Side-chain swaps in an antibody Fv modelled against a bacterial coiled-coil protein

The target was a bacterial coiled coil domain-containing protein, or possibly one domain of it. The site centred on a short loop and the helices on either side, a mostly polar surface with exposed backbone groups. All structures here were computed, and every effect described as a change in binding was likewise a prediction, not a measurement.

Target sequence: MNDKELYRQKKQSQLDDIEARIEKLKEEALQSTANTKSKLYEQIETAQLTLKEAKAKLESFEKANKDEIESHKKDIDETFMAINSRLAMS

Starting Fv: VH: QVQLQQSGAEVKKPGESLKISCEASGYSFTDYYIGWVRQMPGKGLEWMGIIFPRDSDTRYSPPFQGQVTITADRSITTAYLEWSSLKASDTAMYYCARSVSDSDDGIFDPWGQGTLVTVSS VL: DIQMTQSPDSLAVSLGERATINCESSQTLLLAQYVKNYLAWYQQKPGQPPKLLISWASTRASGVPDRFSGSGSGTSFTLTISSLQAEDVAVYYCQQFFKYPLTFGQGTRLEIK

Here is the predicted structure of the unmutated complex.
């Protein structure tokens, strides 16, 4: 398995974890009071927008040439860090 | 001055119906939630449910779902708590309380003076 | 459902002394991204309706004396009365407003020793 494919598999696993966390937040929001629900939906919406961006960046990474791989990885890593911070994942 | 004026004490028999009232004044009735809280003799506070008078969106605590009905009449700025068939175990003090804001449906200030309901054979 | 447990069930404190009441929730009341704790404290004096003391774990309601303070985060919260006055004889309740159903602690009876 080459370096590019190992990186992609790692990020796919992280996407799966993020999507699972989002579904858990949606379930929590259904039972929440108005203020809590509003804050949870804001958190979910922001995370979903950044997640969409992360998926697009991974598609571009699949097409990257050798010279572009490390630049793409840095950008993708930063995007995932932003999602994790938004969702309070650790 | 924000006030919640509740209807007077009630003495009822099991199986009778009852509707108690909470008349609100001094604020925009449709902008705040009204909650109902039960306190059985010598016991703590139990949240029964809540209503948003603007659209009558209502939520009940599970033990009270199907046991009571919470309504509001916007024309007279009054919330109601109603039983179709009282039980002796409904003997308690009942408070209405207003939410602190239109967005904080779970914090209550002020509270009504309470309505004592006694149900005995 | 979020269960709220207070300790102690009752306490007696001398006038002018510090009273401390603890409240523990079965689930976190902290929304970490916003650093908000969904916890309120109420005071119920004998023969009176409850009165809001503290919102958001630490914010005093209007007209509440400075001797009342709230602290804590997550699942563990404390109400402190720094110098007990005679008029503070009451039952104190914590209450979570994170999710439905709204739930109260069982209450803590505070008396003068």
């Amino acid at each position: 398995m080459n370096d590019k494919e190992l990186y992609r598999q790692k990020k796919q696993s992280q996407l799966d974890d993020i999507e699972a966390r989002i579904e858990k937040l949606k379930e929590e929001a259904l039972q929440s009071t108005a203020n809590t629900k509003s804050k949870l939906y804001e958190q979910i919406e922001t995370a979903q927008l950044t997640l969409k961006e992360a998926k697009a960046k991974l598609e571009s990474f699949e097409k990257a040439n050798k010279d572009e791989i490390e630049s793409h990885k840095k950008d993708i890593d930063e995007t995932f860090m932003a999602i994790n911070s938004r969702l309070a994942m650790s | 001055q924000v006030q919640l004026q509740q209807s007077g004490a009630e003495v009822k028999k099991p199986g009778e119906s009852l509707k108690i009232s909470c008349e609100a004044s001094g604020y925009s009735f449709t902008d705040y939630y009204i909650g109902w809280v039960r306190q059985m003799p010598g016991k703590g506070l139990e949240w029964m449910g809540i209503i948003f008078p603007r659209d009558s969106d209502t939520r009940y605590s599970p033990p009270f779902q199907g046991q009571v009905t919470i309504t509001a009449d916007r024309s007279i700025t009054t919330a109601y708590l109603e039983w179709s068939s009282l039980k002796a175990s409904d003997t308690a003090m009942y408070y209405c309380a207003r939410s602190v804001s239109d967005s904080d449906d779970g914090i209550f200030d002020p509270w009504g003076q309470g309505t004592l309901v006694t149900v005995s054979s | 459902d979020i269960q709220m447990t207070q300790s102690p069930d009752s306490l007696a404190v001398s006038l002018g002394e510090r009273a401390t009441i603890n409240c523990e929730s079965s689930q976190t009341l902290l929304l970490a991204q916003y650093v908000k704790n969904y916890l309120a404290w109420y005071q119920q004096k004998p023969g009176q309706p409850p009165k809001l003391l503290i919102s958001w774990a630490s914010t005093r309601a209007s007209g509440v004396p400075d001797r009342f303070s709230g602290s804590g985060s997550g699942t563990s919260f404390t109400l402190t009365i720094s110098s007990l006055q005679a008029e503070d004889v009451a039952v104190y309740y914590c209450q979570q407003f994170f999710k439905y159903p709204l739930t109260f602690g069982q209450g803590t009876r505070l008396e003068i020793k």

Binder residues are marked VH or VL and numbered sequentially along each chain, not by an antibody scheme; residues without a chain label belong to the target. In the starting model, CDR-L3 ran along Q31, S32 and T33, CDR-L1 lay against N35, T36, K39 and E42, and CDR-H3 met T33 to N35. VL W56 rested on N35, and VH R59 sat near the like-charged K37. A script chose the swaps, and each trial was built on and compared with the best design so far, called the parent sequence.

Trial 1 made VL F97Y+F98M in CDR-L3. Both phenylalanines hydrogen-bonded to T33 through their backbones, and VL F98 also bonded to T36 and packed against it. In this variant, the predicted interaction with the target was strengthened, and it became the parent sequence. The backbone bonds all persisted, while the methionine gave up the packing on T36. The contacts did not explain the gain, and neither swap could be credited alone.

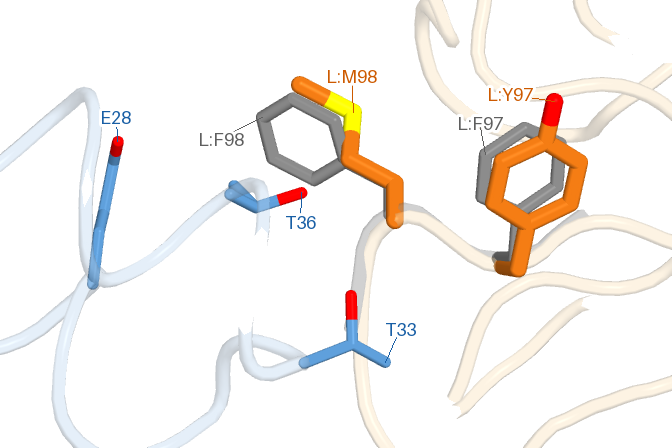
VL F97Y+F98M near E28, T33 and T36, with old side chains in gray, new ones in orange and target residues in blue. Dashes in these pictures mark polar contacts in a single prediction; a bond that most other predictions lack is treated as absent in the text.

Trial 2 combined VH D105T + VL M98S. The aspartate, in CDR-H3, packed on T33 and A34 and hydrogen-bonded to the A34 backbone; the methionine made backbone bonds to T33 and T36. The variant lost much of its predicted affinity and was dropped. It could not be placed reliably on the target. A carboxylate is well suited to accepting a bond from an exposed backbone amide, so its removal was a plausible cause, although the swaps were not separated.

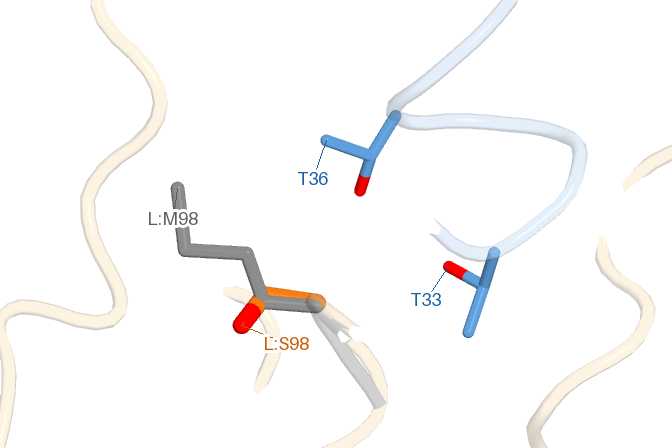
VL M98S near T33 and T36, with the variant laid onto the parent's pose.

Trial 3 made VL K36D+Y100F. The lysine, in CDR-L1, had no stable contact with the target, whereas the tyrosine, in CDR-L3, packed on S32 and T33 and shared a backbone bond with Q31. Following these swaps, the target was predicted to be bound better than by the parent sequence, and both were carried forward. VL D36 formed a salt bridge with K39, and VL F100 kept the tyrosine's contacts. VL Y38 gained a hydrogen bond to K39, while VH S103 and VH D104 lost theirs to N35. Replacing a positive charge with a negative one near a target lysine may have helped, but the gain belonged to the pair.

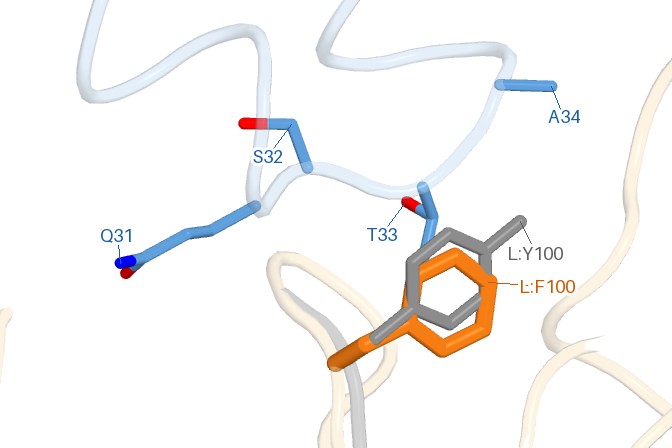
VL Y100F with Q31, S32, T33 and A34.

Trial 4 tested VL Q33N in CDR-L1. The glutamine reached toward the target's C-terminal end, bonding to the S85 backbone and packing on R86. With this swap, computed affinity for the target increased, and the variant became the parent sequence. The asparagine bonded to the backbones of both S85 and R86. Nearby, VL A32 gained a backbone bond to Q43, and VL Y34 came to pack on that residue. The shorter amide probably let the loop settle closer to the target.

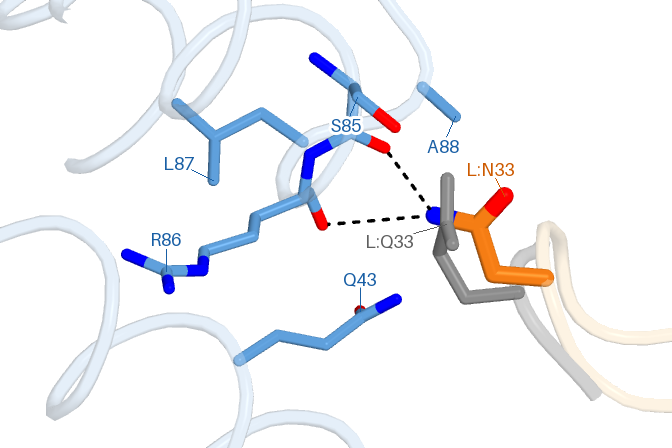
VL Q33N with Q43, S85, R86, L87 and A88.

Trial 5 made VL Y34L, replacing a CDR-L1 ring that lay on K39 and Q43. With leucine in place, the binder was predicted to underperform the parent sequence by a wide margin, and the swap was discarded. Leucine reached K39 but not Q43. The bonds from VL A32 to Q43 and from VL N33 to R86 also disappeared, as did the VL D36 salt bridge. The broad ring apparently helped position the surrounding loop.

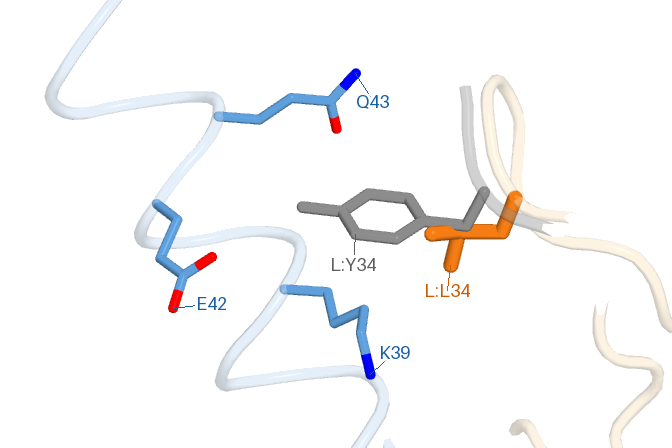
VL Y34L with K39, E42 and Q43.

Trial 6 tested VL Y38K. This CDR-L1 tyrosine packed on N35 and T36 and hydrogen-bonded to N35 and K39. In the lysine variant, the modelled interaction was greatly weakened, so the parent sequence stood. No dependable binding arrangement emerged. Lysine offered no flat packing surface and would have put a positive charge near K39, either of which could have contributed.

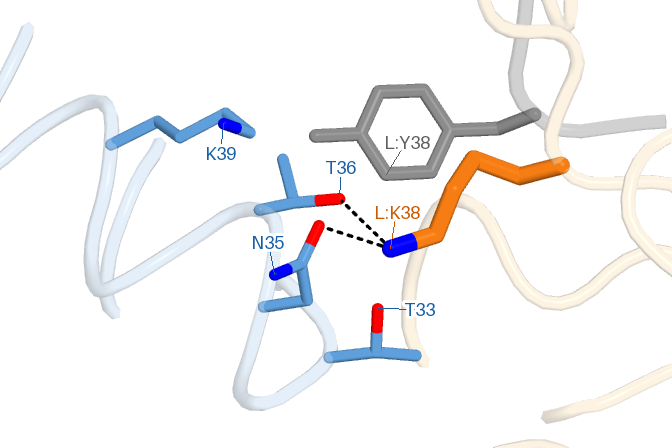
VL Y38K with T33, N35, T36 and K39.

Trial 7 made VL Y38F+F100Y, removing a hydroxyl from the ring that bonded to N35 and K39 and restoring one to the ring on S32 and T33. The variant lost predicted affinity and was not kept. VL F38 still packed on N35 and T36 but made no hydrogen bonds, and the VL D36 salt bridge vanished, although VH D104 regained its bond to N35. Contacts at VL position 100 were unchanged. This pointed to the missing hydroxyl at VL position 38, but the second swap also undid part of trial 3 and could have shared the cost.

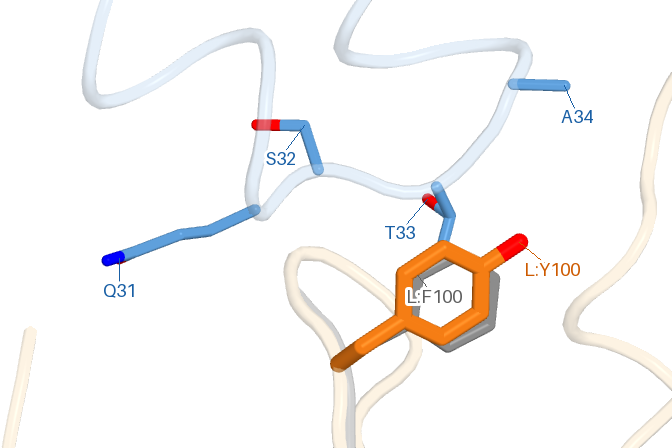
VL F100Y with Q31, S32, T33 and A34.

Trial 8 made VL Y34V+Y97N. The first tyrosine packed on K39 and Q43, and the second bonded to T33 through its backbone. After these swaps, the target was expected to be bound less well than by the parent sequence, which was retained. VL N97 kept the backbone bond, but valine touched only K39. VL L31 left L40, VL N33 lost its bond to S85, and the VL D36 salt bridge broke. As with leucine, a smaller side chain at VL position 34 seemed to loosen CDR-L1, though it was not tested alone here.

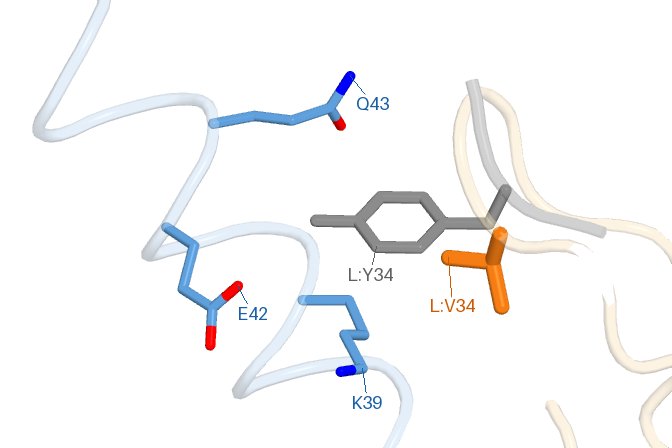
VL Y34V with K39, E42 and Q43.

Trial 9 made VL Y34D+M98S, changing the ring on K39 and Q43 together with the residue whose backbone held T33 and T36. Predicted affinity decreased sharply, and the variant was set aside. Serine preserved the backbone bonds, the aspartate packed on K39 and formed a salt bridge with it, and VH D104 bonded to N35. However, VL L31, VL A32 and VL N33 lost their contacts with L40, Q43 and S85, respectively. The new charge pair evidently did not make up for the missing ring, although the serine may also have been costly.

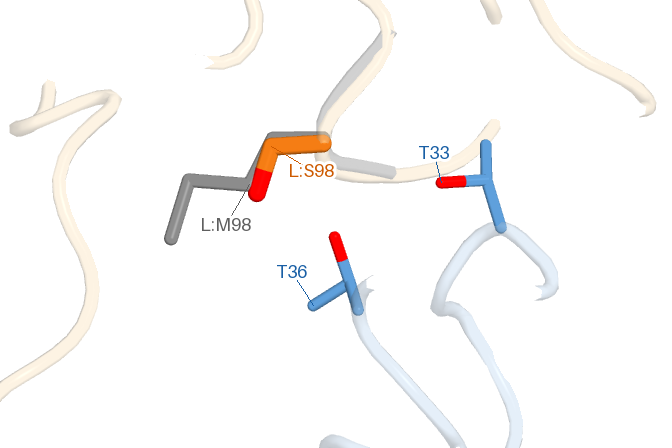
VL M98S with T33 and T36.

Trial 10 made VL L31H+N33R in CDR-L1. The leucine packed on T36, K39 and L40, and the asparagine bonded to the S85 and R86 backbones. With these swaps in place, the binder fell far short of the parent sequence in the prediction and was not carried forward. Histidine packed on K39 and M89, leaving T36 and L40, and arginine only grazed Q43, T46 and R86. VL A32 and VL Y34 both lost contact with Q43. A more polar residue on the leucine's patch and a long cation near R86 were both plausible liabilities.

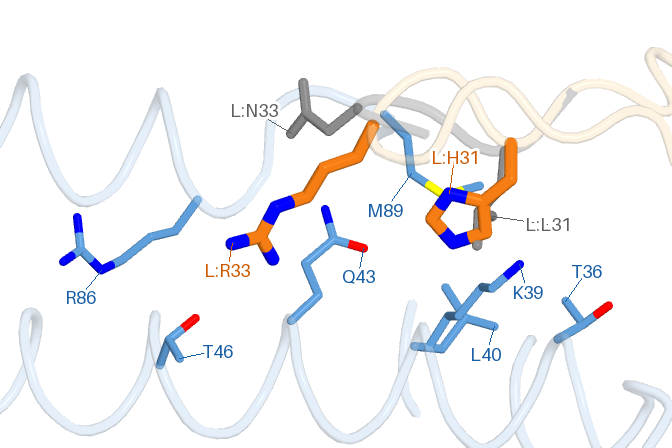
VL L31H+N33R with T36, K39, L40, Q43, T46, R86 and M89.

Trial 11 tested VL K99F in CDR-L3, where the lysine packed on E28 and formed a salt bridge with it. In this variant, the computed interaction was essentially preserved, and the parent sequence stayed unchanged. Phenylalanine packed on E28, S32 and T36. Either the added packing offset the lost charge pair, or that pair had contributed little.

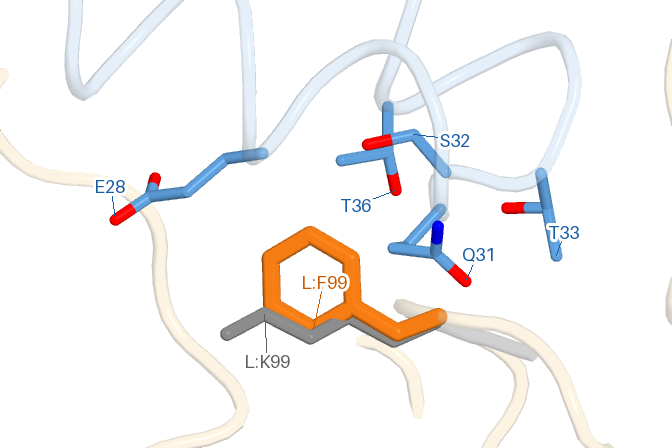
VL K99F with E28, Q31, S32, T33 and T36.

Trial 12 made VH D104G+D105L in CDR-H3. The first aspartate had only marginal contact with N35, while the second lay on T33 and A34 and bonded to the A34 backbone. The variant suffered a large loss of predicted affinity and was dropped. Its position on the target was left uncertain. Like trial 2, it lacked VH D105, though glycine might also have made the loop more flexible.

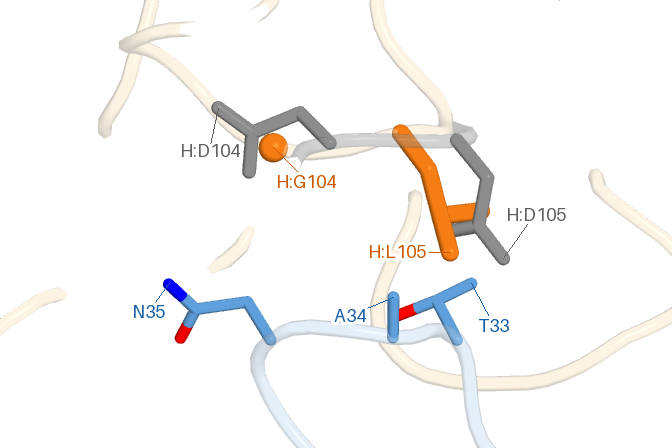
VH D104G+D105L near T33, A34 and N35, with the variant laid onto the parent's pose.

Trial 13 made VL D36Q+Y97H, replacing the salt-bridge partner of K39 and a residue whose backbone bonded to T33. Following these swaps, the target was predicted to be bound about as well as by the parent sequence, which remained in place. Histidine kept the backbone bond, and glutamine only brushed K39. The salt bridge therefore seemed dispensable, unless histidine compensated for it. Any benefit of VL K36D in trial 3 may have come more from removing the lysine.

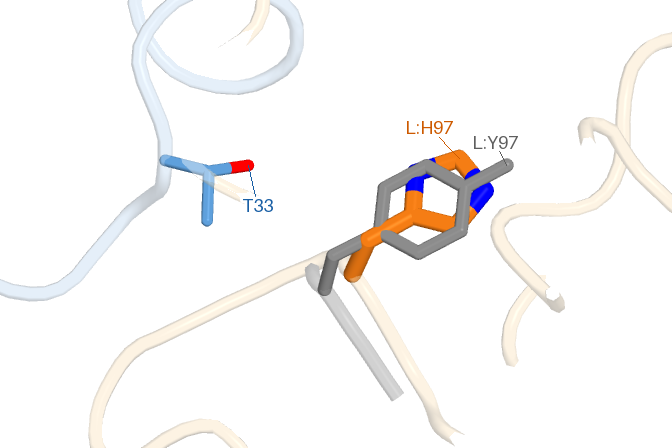
VL Y97H with T33.

Trial 14 tested VL Y38N, at the tyrosine that packed on N35 and T36 and bonded to N35 and K39. With this swap, expected affinity decreased greatly, and the variant was discarded. The modelling gave no trustworthy complex. Asparagine can form hydrogen bonds, but it probably lacked both the reach and the packing surface of tyrosine.

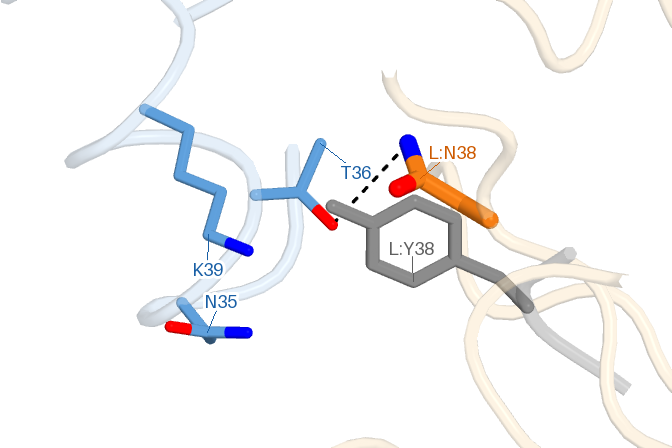
VL Y38N with N35, T36 and K39.

Trial 15 made VL Y38D+F100L, replacing the ring against N35, T36 and K39 and the ring on S32 and T33. With both in place, the modelled binder greatly underperformed the parent sequence and was not kept. The aspartate bonded only to T36. Leucine retained the backbone bond to Q31 and the packing on T33, but no longer touched S32. The VL D36 salt bridge and a bond from VH R59 to the L30 backbone were also lost. The result fitted a need for tyrosine at VL position 38, though the leucine's share was unknown.

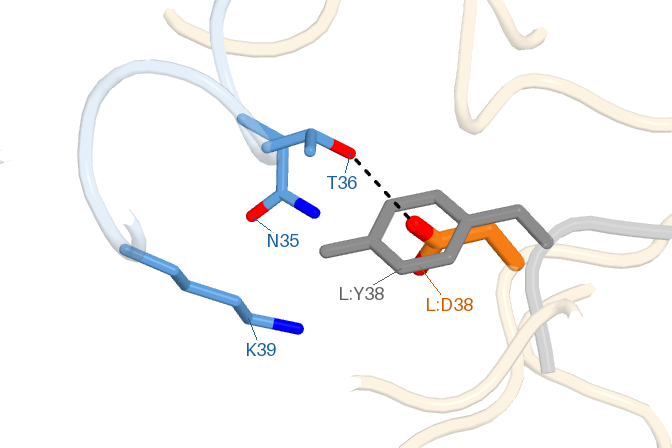
VL Y38D with N35, T36 and K39.

Trial 16 tested VL K99T, again removing the lysine paired with E28. In this variant, the predicted interaction was roughly preserved, and the parent sequence stood. Threonine left E28 and bonded to the Q31 backbone instead. Since lysine, phenylalanine and threonine performed similarly, the position appeared tolerant of quite different chemistry.

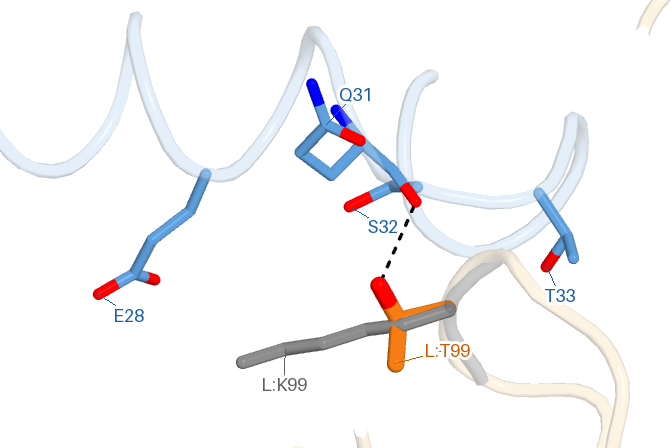
VL K99T with E28, Q31, S32 and T33.

Trial 17 tested VH D105L alone, at the aspartate that packed on T33 and A34 and bonded to the A34 backbone. The variant lost a great deal of predicted affinity and was dropped. No reliable pose was found. This swap was thus enough to produce a loss like that in trial 12. Together with the threonine variant, it suggested that the position needed the size and hydrogen-bonding geometry of aspartate.

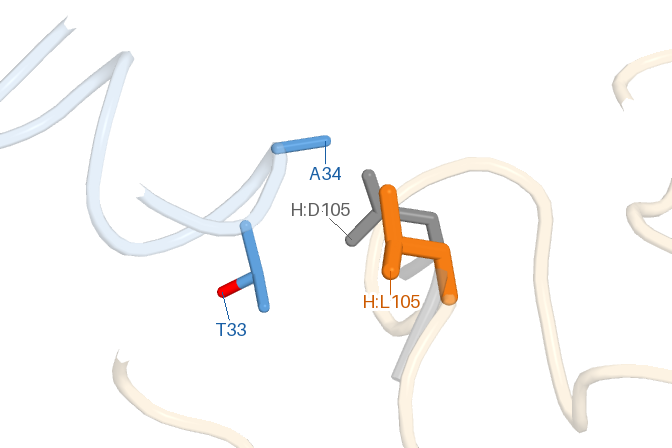
VH D105L with T33 and A34.

The best design overall was the trial 4 variant, which carried VL Q33N+K36D+F97Y+F98M+Y100F and an unchanged VH. It was predicted to bind far better than the starting Fv, although its interface was modelled with only moderate confidence.

Final Fv: VH: QVQLQQSGAEVKKPGESLKISCEASGYSFTDYYIGWVRQMPGKGLEWMGIIFPRDSDTRYSPPFQGQVTITADRSITTAYLEWSSLKASDTAMYYCARSVSDSDDGIFDPWGQGTLVTVSS VL: DIQMTQSPDSLAVSLGERATINCESSQTLLLANYVDNYLAWYQQKPGQPPKLLISWASTRASGVPDRFSGSGSGTSFTLTISSLQAEDVAVYYCQQYMKFPLTFGQGTRLEIK

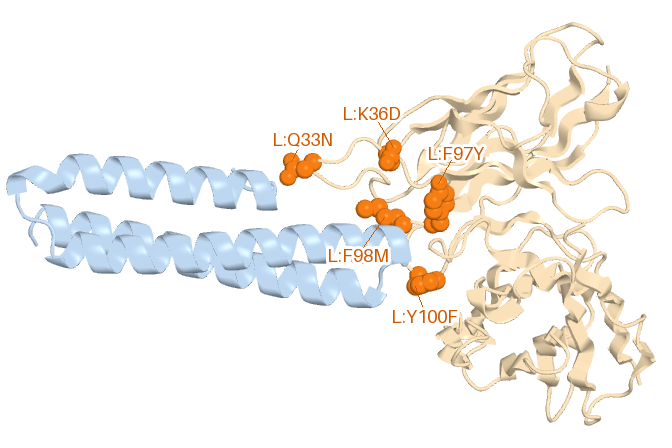
The final complex, with the target in pale blue, the binder in pale orange and the side chains that differ from the start as orange spheres.

The predictions favored a binder that held the target's loop from Q31 to T36 through the CDR-L3 backbone, supported by a few specific side chains. These were an aspartate at VH 105 for the A34 backbone, a tyrosine at VL 38 for N35, T36 and K39, and a tyrosine at VL 34 spanning K39 and Q43. A short amide at VL 33 suited the S85 and R86 backbones. Leucine at VL 31 and phenylalanine at VL 100 were also favored, on weaker evidence from paired swaps. VL 99 accepted varied side chains, and VL 36 and VL 97 appeared to allow some latitude. The predictions argued against replacing VH D105, exchanging either CDR-L1 tyrosine for a smaller or charged residue and, less firmly, placing positive charges near K39 or R86. Keeping the fitted rings and the bonds to the target's backbone appeared to matter more than adding or preserving a salt bridge.